Researcher: This site on the chemotaxis protein CheW mixes aliphatic side chains with acidic groups and exposed backbone, so a binder must cover greasy surface without stranding polar atoms.

The target sequence is MIETENAQRETLVFRLGAEEYGVDILKVQEIRGYDASSVTGIVTEPHYIKGVINLRGNIVPVIDLRGKFGLGDAEYGATTVTIILNVSGRTVGIVVDGVSDVVVFKRDQIRPAPELGAAIRAEYVDGLGLLDARMIILLGIERLLMSGDFELPAAMA

The starting 64-residue minibinder is HLSPAERRRYREFRRFMVELQVGIFQGRQEFPGNPELQAVFDRLEAYLRDPESYRELKRAFGVR

Co-folded model of the target and the binder:
């Protein structure tokens, strides 16, 4: 069996609404509990950009994926986390409803992405990870965050 | 440029770090009213974020 290395094989699984999503663990810098008091609100538009945090002296933009995906207003609670990502040499935080686990998908557990409706364009989905009864939407997080739909301030980049 | 073996060891190290952080976060949620366990989770997080400890963990996985 030829071992295949791909960006979505080792996956941090998180929850957003009723769905589970996954990102490549090599993109994950750290996971923090969400603390609204640590977020400095700078820009109200687009509303999914919550502001910035000071991460050990570095200013990191924080994006609420629930707002970005149009899943209704964000509800922050005890399970809410900020996932700090490194994508394309940039550090970005994404706020999600909670983290589930880390999963390693075998090649035969990943299916091509079908059209998933209006919330997420298929071009931002690397595939569907299938594990027992779970369907995990594998995000092409780099493509999602580098798209024209994310207008990160140049001064914060 | 990392060799395939070096890339594999780095992935294993990163997976360990991410899994441990998920475990700490979930442990905090499971025992919210236990200050002794919360203090243990605080120390584990501090350990993982300490540069010297981080380097030792990398070395344990064979990561330069």
């Amino acid at each position: 069996m030829i071992e295949t290395e791909n960006a979505q094989r080792e996956t941090l699984v998180f929850r957003l609404g009723a769905e589970e999503y996954g990102v490549d663990i090599l993109k994950v810098q750290e996971i923090r509990g969400y603390d609204a008091s640590s977020v400095t609100g700078i820009v109200t538009e687009p509303h999914y950009i919550k502001g910035v945090i000071n991460l050990r002296g570095n200013i990191v933009p924080v994006i609420d994926l629930r707002g970005k995906f149009g899943l209704g207003d964000a509800e922050y609670g005890a399970t809410t986390v900020t996932i700090i990502l490194n994508v394309s040499g940039r550090t970005v935080g994404i706020v999600v409803d909670g983290v589930s686990d880390v999963v390693v998908f075998k090649r035969d557990q990943i299916r091509p992405a079908p059209e998933l409706g209006a919330a997420i364009r298929a071009e931002y989905v690397d595939g569907l990870g299938l594990l027992d009864a779970r369907m995990i939407i594998l995000l092409g997080i780099e493509r999602l965050l580098m798209s024209g739909d994310f207008e990160l301030p140049a001064a914060m980049a | 440029h990392l060799s395939p073996a070096e890339r594999r060891r780095y992935r294993e190290f990163r997976r360990f770090m991410v899994e441990l952080q998920v475990g700490i976060f979930q442990g905090r949620q499971e025992f919210p009213g236990n200050p002794e366990l919360q203090a243990v989770f605080d120390r584990l997080e501090a350990y993982l974020r300490d540069p010297e400890s981080y380097r030792e963990l990398k070395r344990a996985f064979g990561v330069r």

Modeller: All structures and binding effects here come from computation, not measurement. Each trial modifies the template, the best design so far. Residues belong to the binder unless assigned to CheW.

Researcher: Arg11 forms a salt bridge with CheW Glu10 and touches CheW Leu26, while Phe25 rests on CheW Gly33 and Val81. What do R11W and F25N do together?

Modeller: They are predicted to diminish binding sharply, leaving no reliable pose. Losing either the charge or the phenyl ring could be responsible.

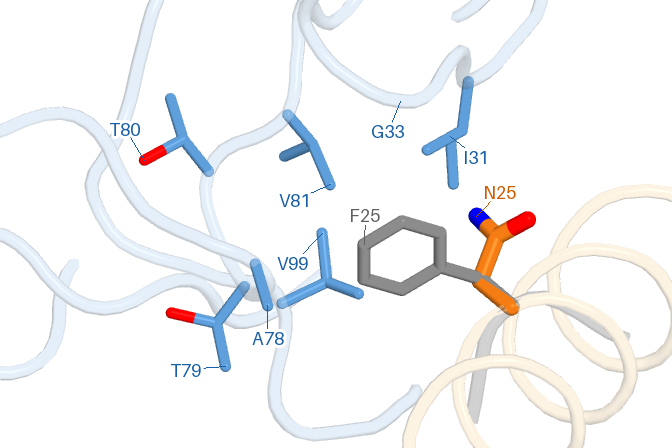
F25N is shown near CheW Gly33 and Val81, with the old side chain gray, the new one orange and target residues blue. In every panel, a dashed line is a polar contact in that particular model; the description keeps to bonds found in a majority of the models.

Researcher: What about R11K alone, at that bridge to CheW Glu10?

Modeller: It is predicted to diminish binding, and its contacts are uncertain. Lysine keeps the charge, so arginine's reach or forked hydrogen-bonding group may matter.

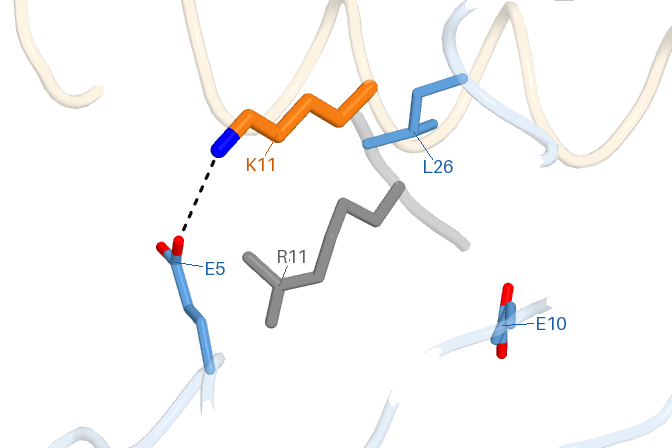
R11K is shown with CheW Glu5, Glu10 and Leu26.

Researcher: Arg15 lies against CheW Ile25, and Gln26 hydrogen-bonds to the backbone of CheW Ser100. How do R15A and Q26H fare?

Modeller: The pair is predicted to diminish binding greatly. No dependable pose emerges, and neither mutation can be blamed individually.

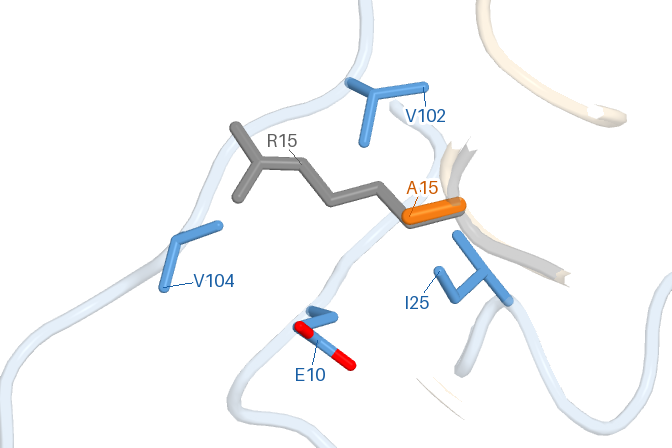
R15A is shown with CheW Glu10, Ile25 and Val102.

Researcher: And R15Y, changing just that contact with CheW Ile25?

Modeller: Predicted binding holds steady. Tyr15 touches CheW Glu10, Ile25, Val102 and Val104, and Gln26 gains a hydrogen bond to the backbone of CheW Val99. The contacts don't explain why no benefit follows.

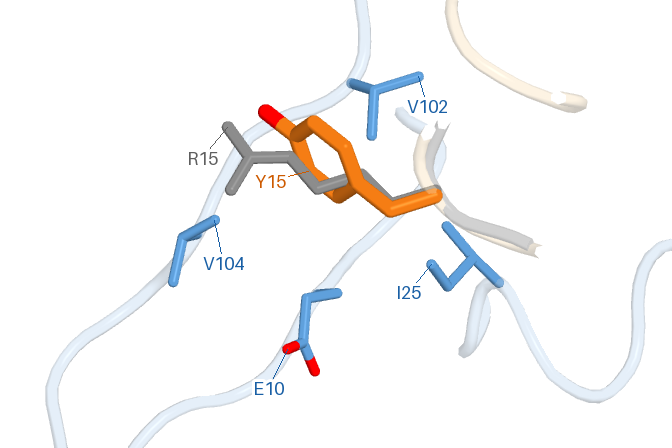
R15Y is shown with CheW Ile25, Val102 and Val104.

Researcher: Arg14 leans on CheW Leu26 and hydrogen-bonds to the backbone of CheW Val28 and Gln29. What does R14I do?

Modeller: This mutation is predicted to diminish binding. Its placement is unsure, but isoleucine's side chain cannot donate hydrogen bonds, a likely cost.

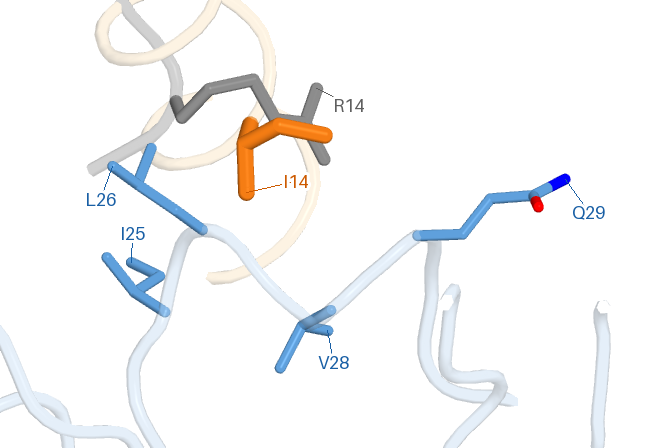
R14I is shown with CheW Leu26, Val28 and Gln29.

Researcher: What follows from F25G, at the contact with CheW Gly33 and Val81?

Modeller: Glycine is predicted to diminish binding severely, with no trustworthy pose. Having no side chain probably sacrifices packing and may loosen the helix.

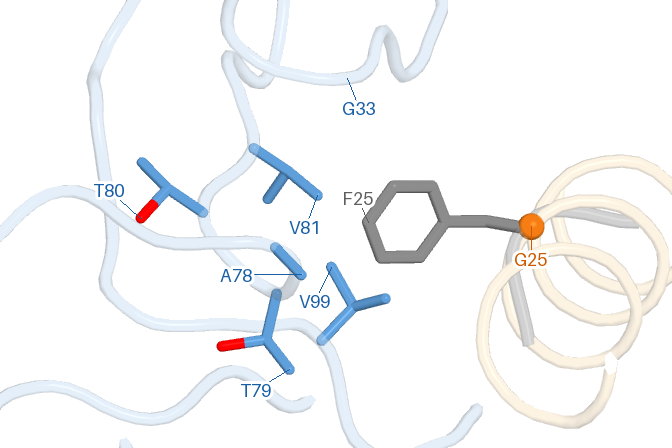
F25G is shown with CheW Gly33, Thr79 and Val81.

Researcher: And R11E, where arginine pairs with CheW Glu10?

Modeller: Reversing the charge is predicted to diminish binding sharply. The geometry is unresolved, but repulsion between carboxylates plausibly replaces the salt bridge.

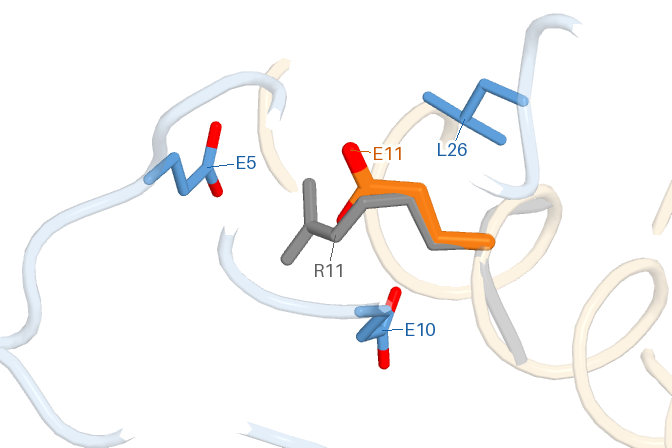
R11E is shown with CheW Glu5, Glu10 and Leu26.

Researcher: Arg15 touches CheW Ile25, and Glu19 touches CheW Val102. What about R15A with E19A?

Modeller: Together they are predicted to boost binding, and both enter the template. Ala15 meets CheW Glu10, and Ala19 keeps CheW Val102. New salt bridges join Arg8 to CheW Glu10 and Arg11 to CheW Asp24. Gln26 adds a hydrogen bond to the backbone of CheW Val99, and Arg49 no longer sits near the like-charged CheW Arg32. Small, helix-favoring alanines may suit this largely nonpolar patch, though neither earns separate credit.

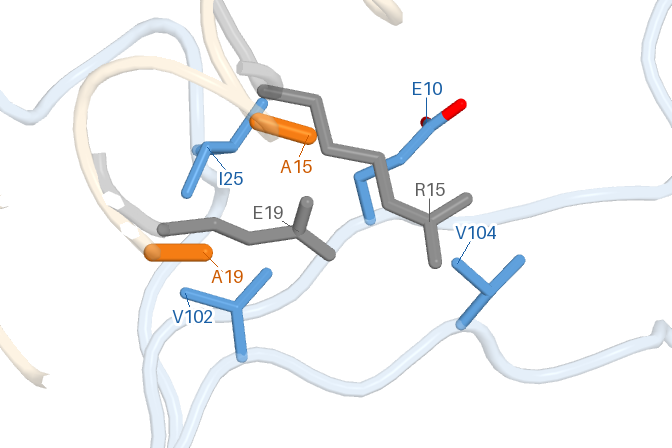
R15A and E19A are shown with CheW Glu10, Ile25 and Val102.

Researcher: Arg49, on the second helix, now lacks a consistent target partner. What does R49M change?

Modeller: It is predicted to leave binding about the same, so arginine stays. Methionine only grazes CheW Arg56, suggesting a peripheral position.

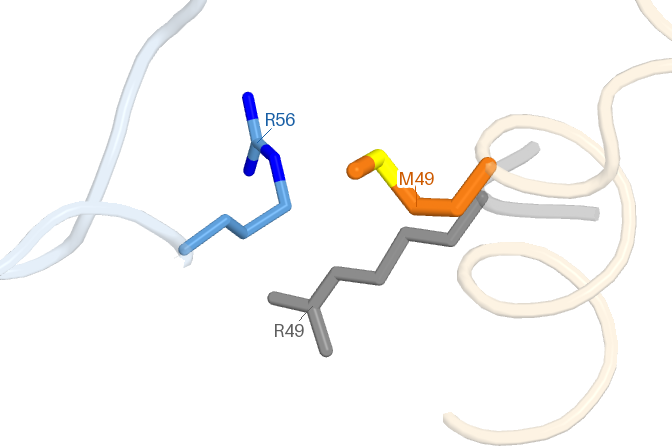
R49M is shown with CheW Arg56.

Researcher: Ala15 sits against CheW Glu10. How does A15Y fare?

Modeller: Modelled binding hardly moves, and alanine remains. Tyrosine adds contacts with CheW Val102 and Val104, but the salt bridges recently gained by Arg8 and Arg11 disappear, perhaps cancelling any benefit.

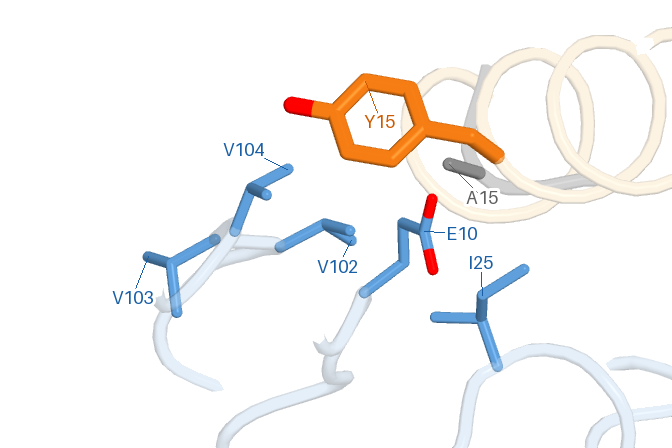
A15Y is shown with CheW Glu10, Val102 and Val104.

Researcher: Phe25 covers CheW Gly33, Thr79 and Val81. Gln29 touches CheW Thr79 and hydrogen-bonds to the backbone of CheW Ala78. What of F25A with Q29E?

Modeller: That combination is predicted to diminish binding greatly, without a credible pose. Alanine offers less packing, and glutamate adds charge while losing a hydrogen-bond donor. Either could contribute.

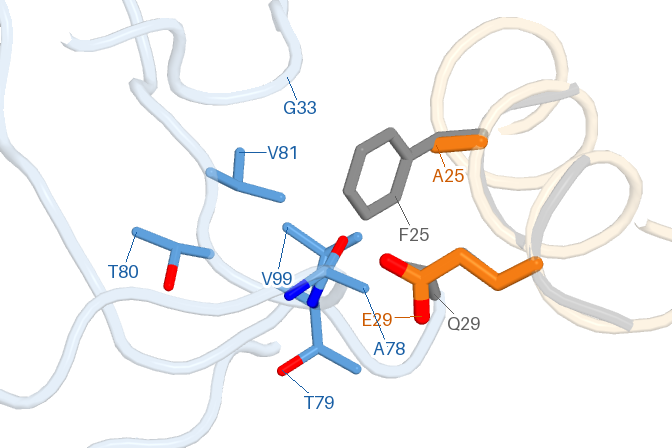
F25A and Q29E are shown with CheW Ala78, Thr79 and Val81.

Researcher: And R14M, where arginine bonds to the backbone of CheW Val28 and Gln29?

Modeller: Methionine is predicted to diminish binding steeply. Its contacts are uncertain, but a long, flexible chain apparently cannot replace arginine's polar tip.

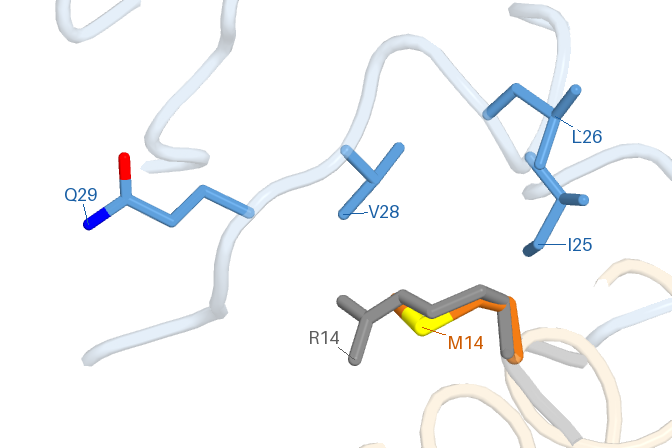
R14M is shown with CheW Leu26, Val28 and Gln29.

Researcher: What does F25T do to the contact with CheW Gly33, Thr79 and Val81?

Modeller: It is predicted to boost binding and joins the template. Thr25 settles against CheW Ile31 instead. Gln29 switches its backbone partner from CheW Ala78 to CheW Thr79, while Arg14 loses its bond to CheW Gln29. The ring is evidently dispensable, and a compact, branched side chain may supply packing that glycine cannot.

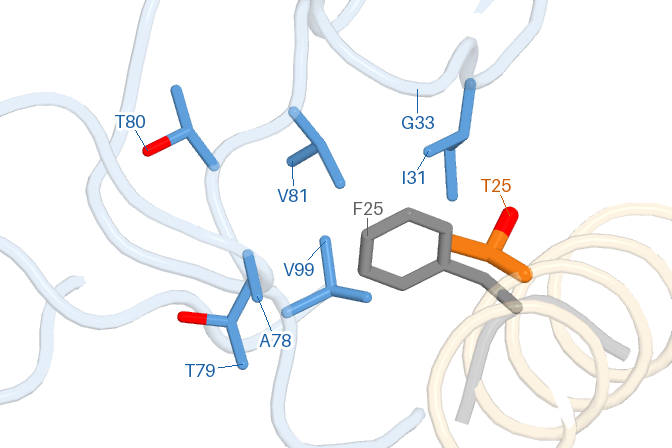
F25T is shown with CheW Ile31, Thr79 and Val81.

Researcher: Arg8 now just brushes CheW Gln8, while Arg11 bridges CheW Glu10 and Asp24. What about R8G with R11K?

Modeller: These mutations are predicted to diminish binding heavily, leaving the pose in doubt. The earlier lysine trial implicates position 11, though glycine could also weaken the helix.

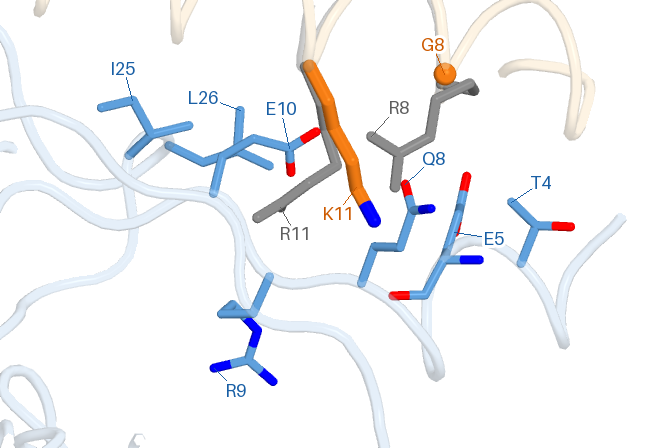
R8G and R11K are shown with CheW Gln8, Glu10 and Leu26.

Researcher: Gln21 rests on CheW Glu30 and hydrogen-bonds to the backbone of CheW Ile31. How does Q21R fare?

Modeller: Despite the nearby acid, it is predicted to diminish binding sharply. No firm pose is available, but arginine may be too long to reproduce the amide's backbone bond.

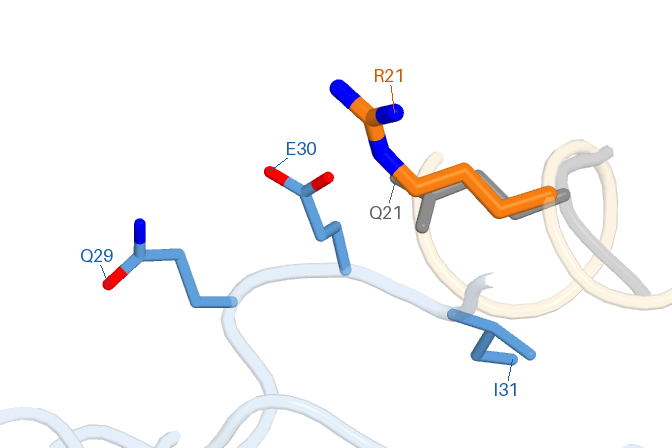
Q21R is shown with CheW Gln29, Glu30 and Ile31.

Researcher: Ala5 has no lasting target contact, and Arg11 pairs with CheW Glu10 and Asp24. What do A5I and R11Q do?

Modeller: They are predicted to diminish binding greatly, and the binder cannot be placed reliably. Neutral glutamine forfeits the salt bridges, a plausible cause, although this trial doesn't isolate it.

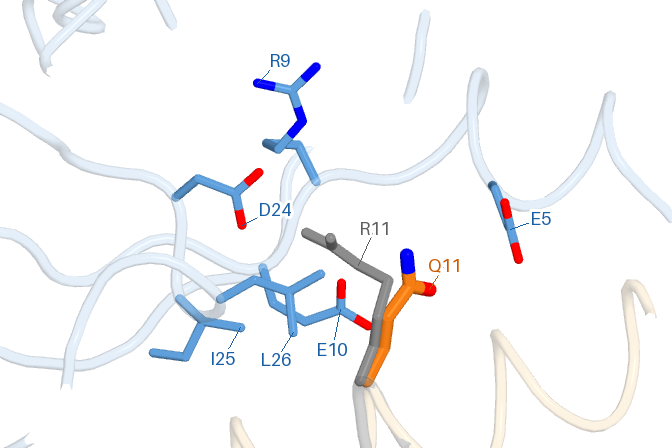
R11Q is shown with CheW Glu10, Asp24 and Leu26.

Researcher: Val22 nestles against CheW Val99. What happens with V22F?

Modeller: The swap is predicted to diminish binding severely. Its contacts are unresolved, but the ring may be too bulky where the helix lies against the target strand.

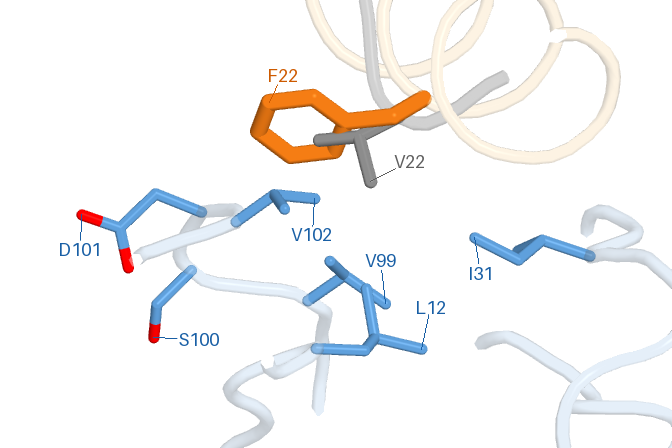
V22F is shown with CheW Leu12, Ile31 and Val99.

Researcher: Gln26 hydrogen-bonds to the backbone of CheW Val99 and Ser100. What about Q26H alone?

Modeller: Histidine is predicted to boost binding and is carried forward. It keeps only the bond to CheW Val99, while Gln21 gains one to the backbone of CheW Gln29, perhaps reflecting a better-seated helix. Q26H with R15A fares badly in the starting design, yet both are now in the template, so their effect seems to depend on positions 19 or 25.

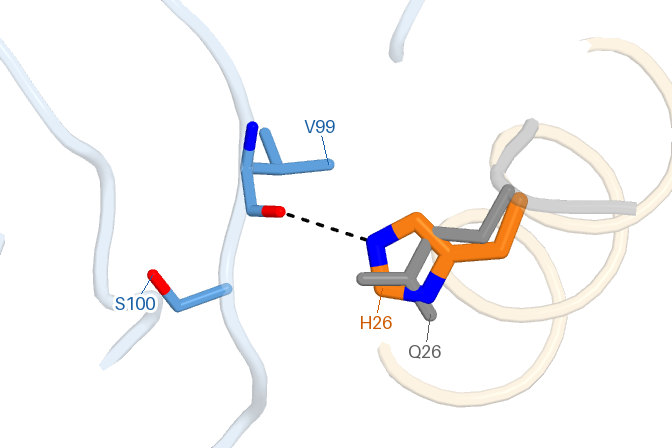
Q26H is shown with CheW Val99 and Ser100.

Researcher: Here Arg14 touches CheW Leu26 and bonds to the backbone of CheW Val28. What does R14M do in this template?

Modeller: It is predicted to diminish binding greatly. The binder shifts, putting Met14 against CheW Leu12, Val28 and Val102. Tyr10 takes up a backbone bond to CheW Val28, and both Tyr10 and Arg11 meet CheW Ile25, but Arg11, Ala15 and Val18 each lose a contact. Arg14 probably helps hold the helix in register.

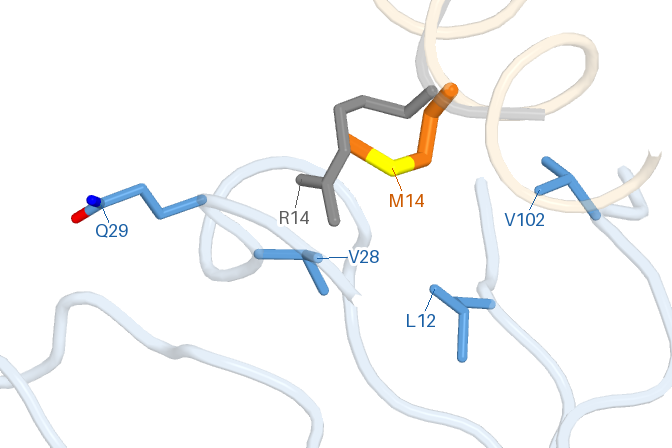
R14M is shown with CheW Leu12, Val28 and Val102.

Researcher: Which design is best overall?

Modeller: The one carrying R15A, E19A, F25T and Q26H. Together these are predicted to boost binding greatly over the start, with a confidently modelled interface.

Its sequence is HLSPAERRRYREFRAFMVALQVGITHGRQEFPGNPELQAVFDRLEAYLRDPESYRELKRAFGVR

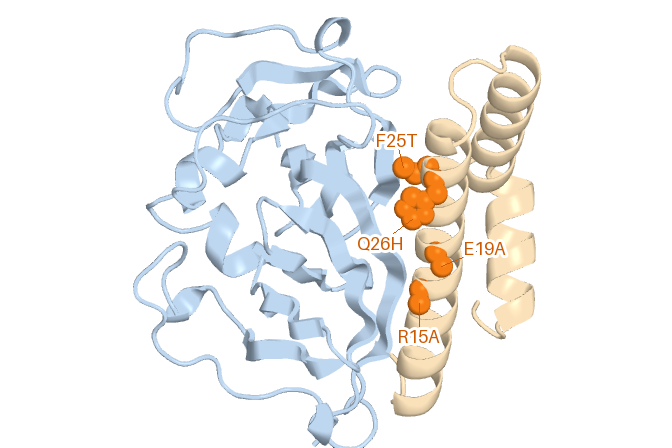
The final complex shows CheW in pale blue and the binder in pale orange, with mutated side chains as orange spheres.

Researcher: What does this target want from a binder?

Modeller: The predictions favor one main helix combining polar anchors with compact packing. Arg11 supplies a positive charge for CheW Glu10. Hydrogen bonds reach CheW's backbone from Arg14 to its Val28, Gln21 to its Gln29 and Ile31, His26 to its Val99, and the binder's Gln29 to its Thr79. Tyr10 and Val18 cover nonpolar surface, though neither is varied.

They also favor alanines at 15 and 19 together, valine at 22 and threonine at 25, with histidine at 26 in that setting. Tyrosine at 15 and methionine at 49 are tolerated without gain. They argue against replacing Arg11, even with lysine, and against aliphatic or methionine side chains at 14, arginine at 21, a bulky ring at 22 or glycine at 25.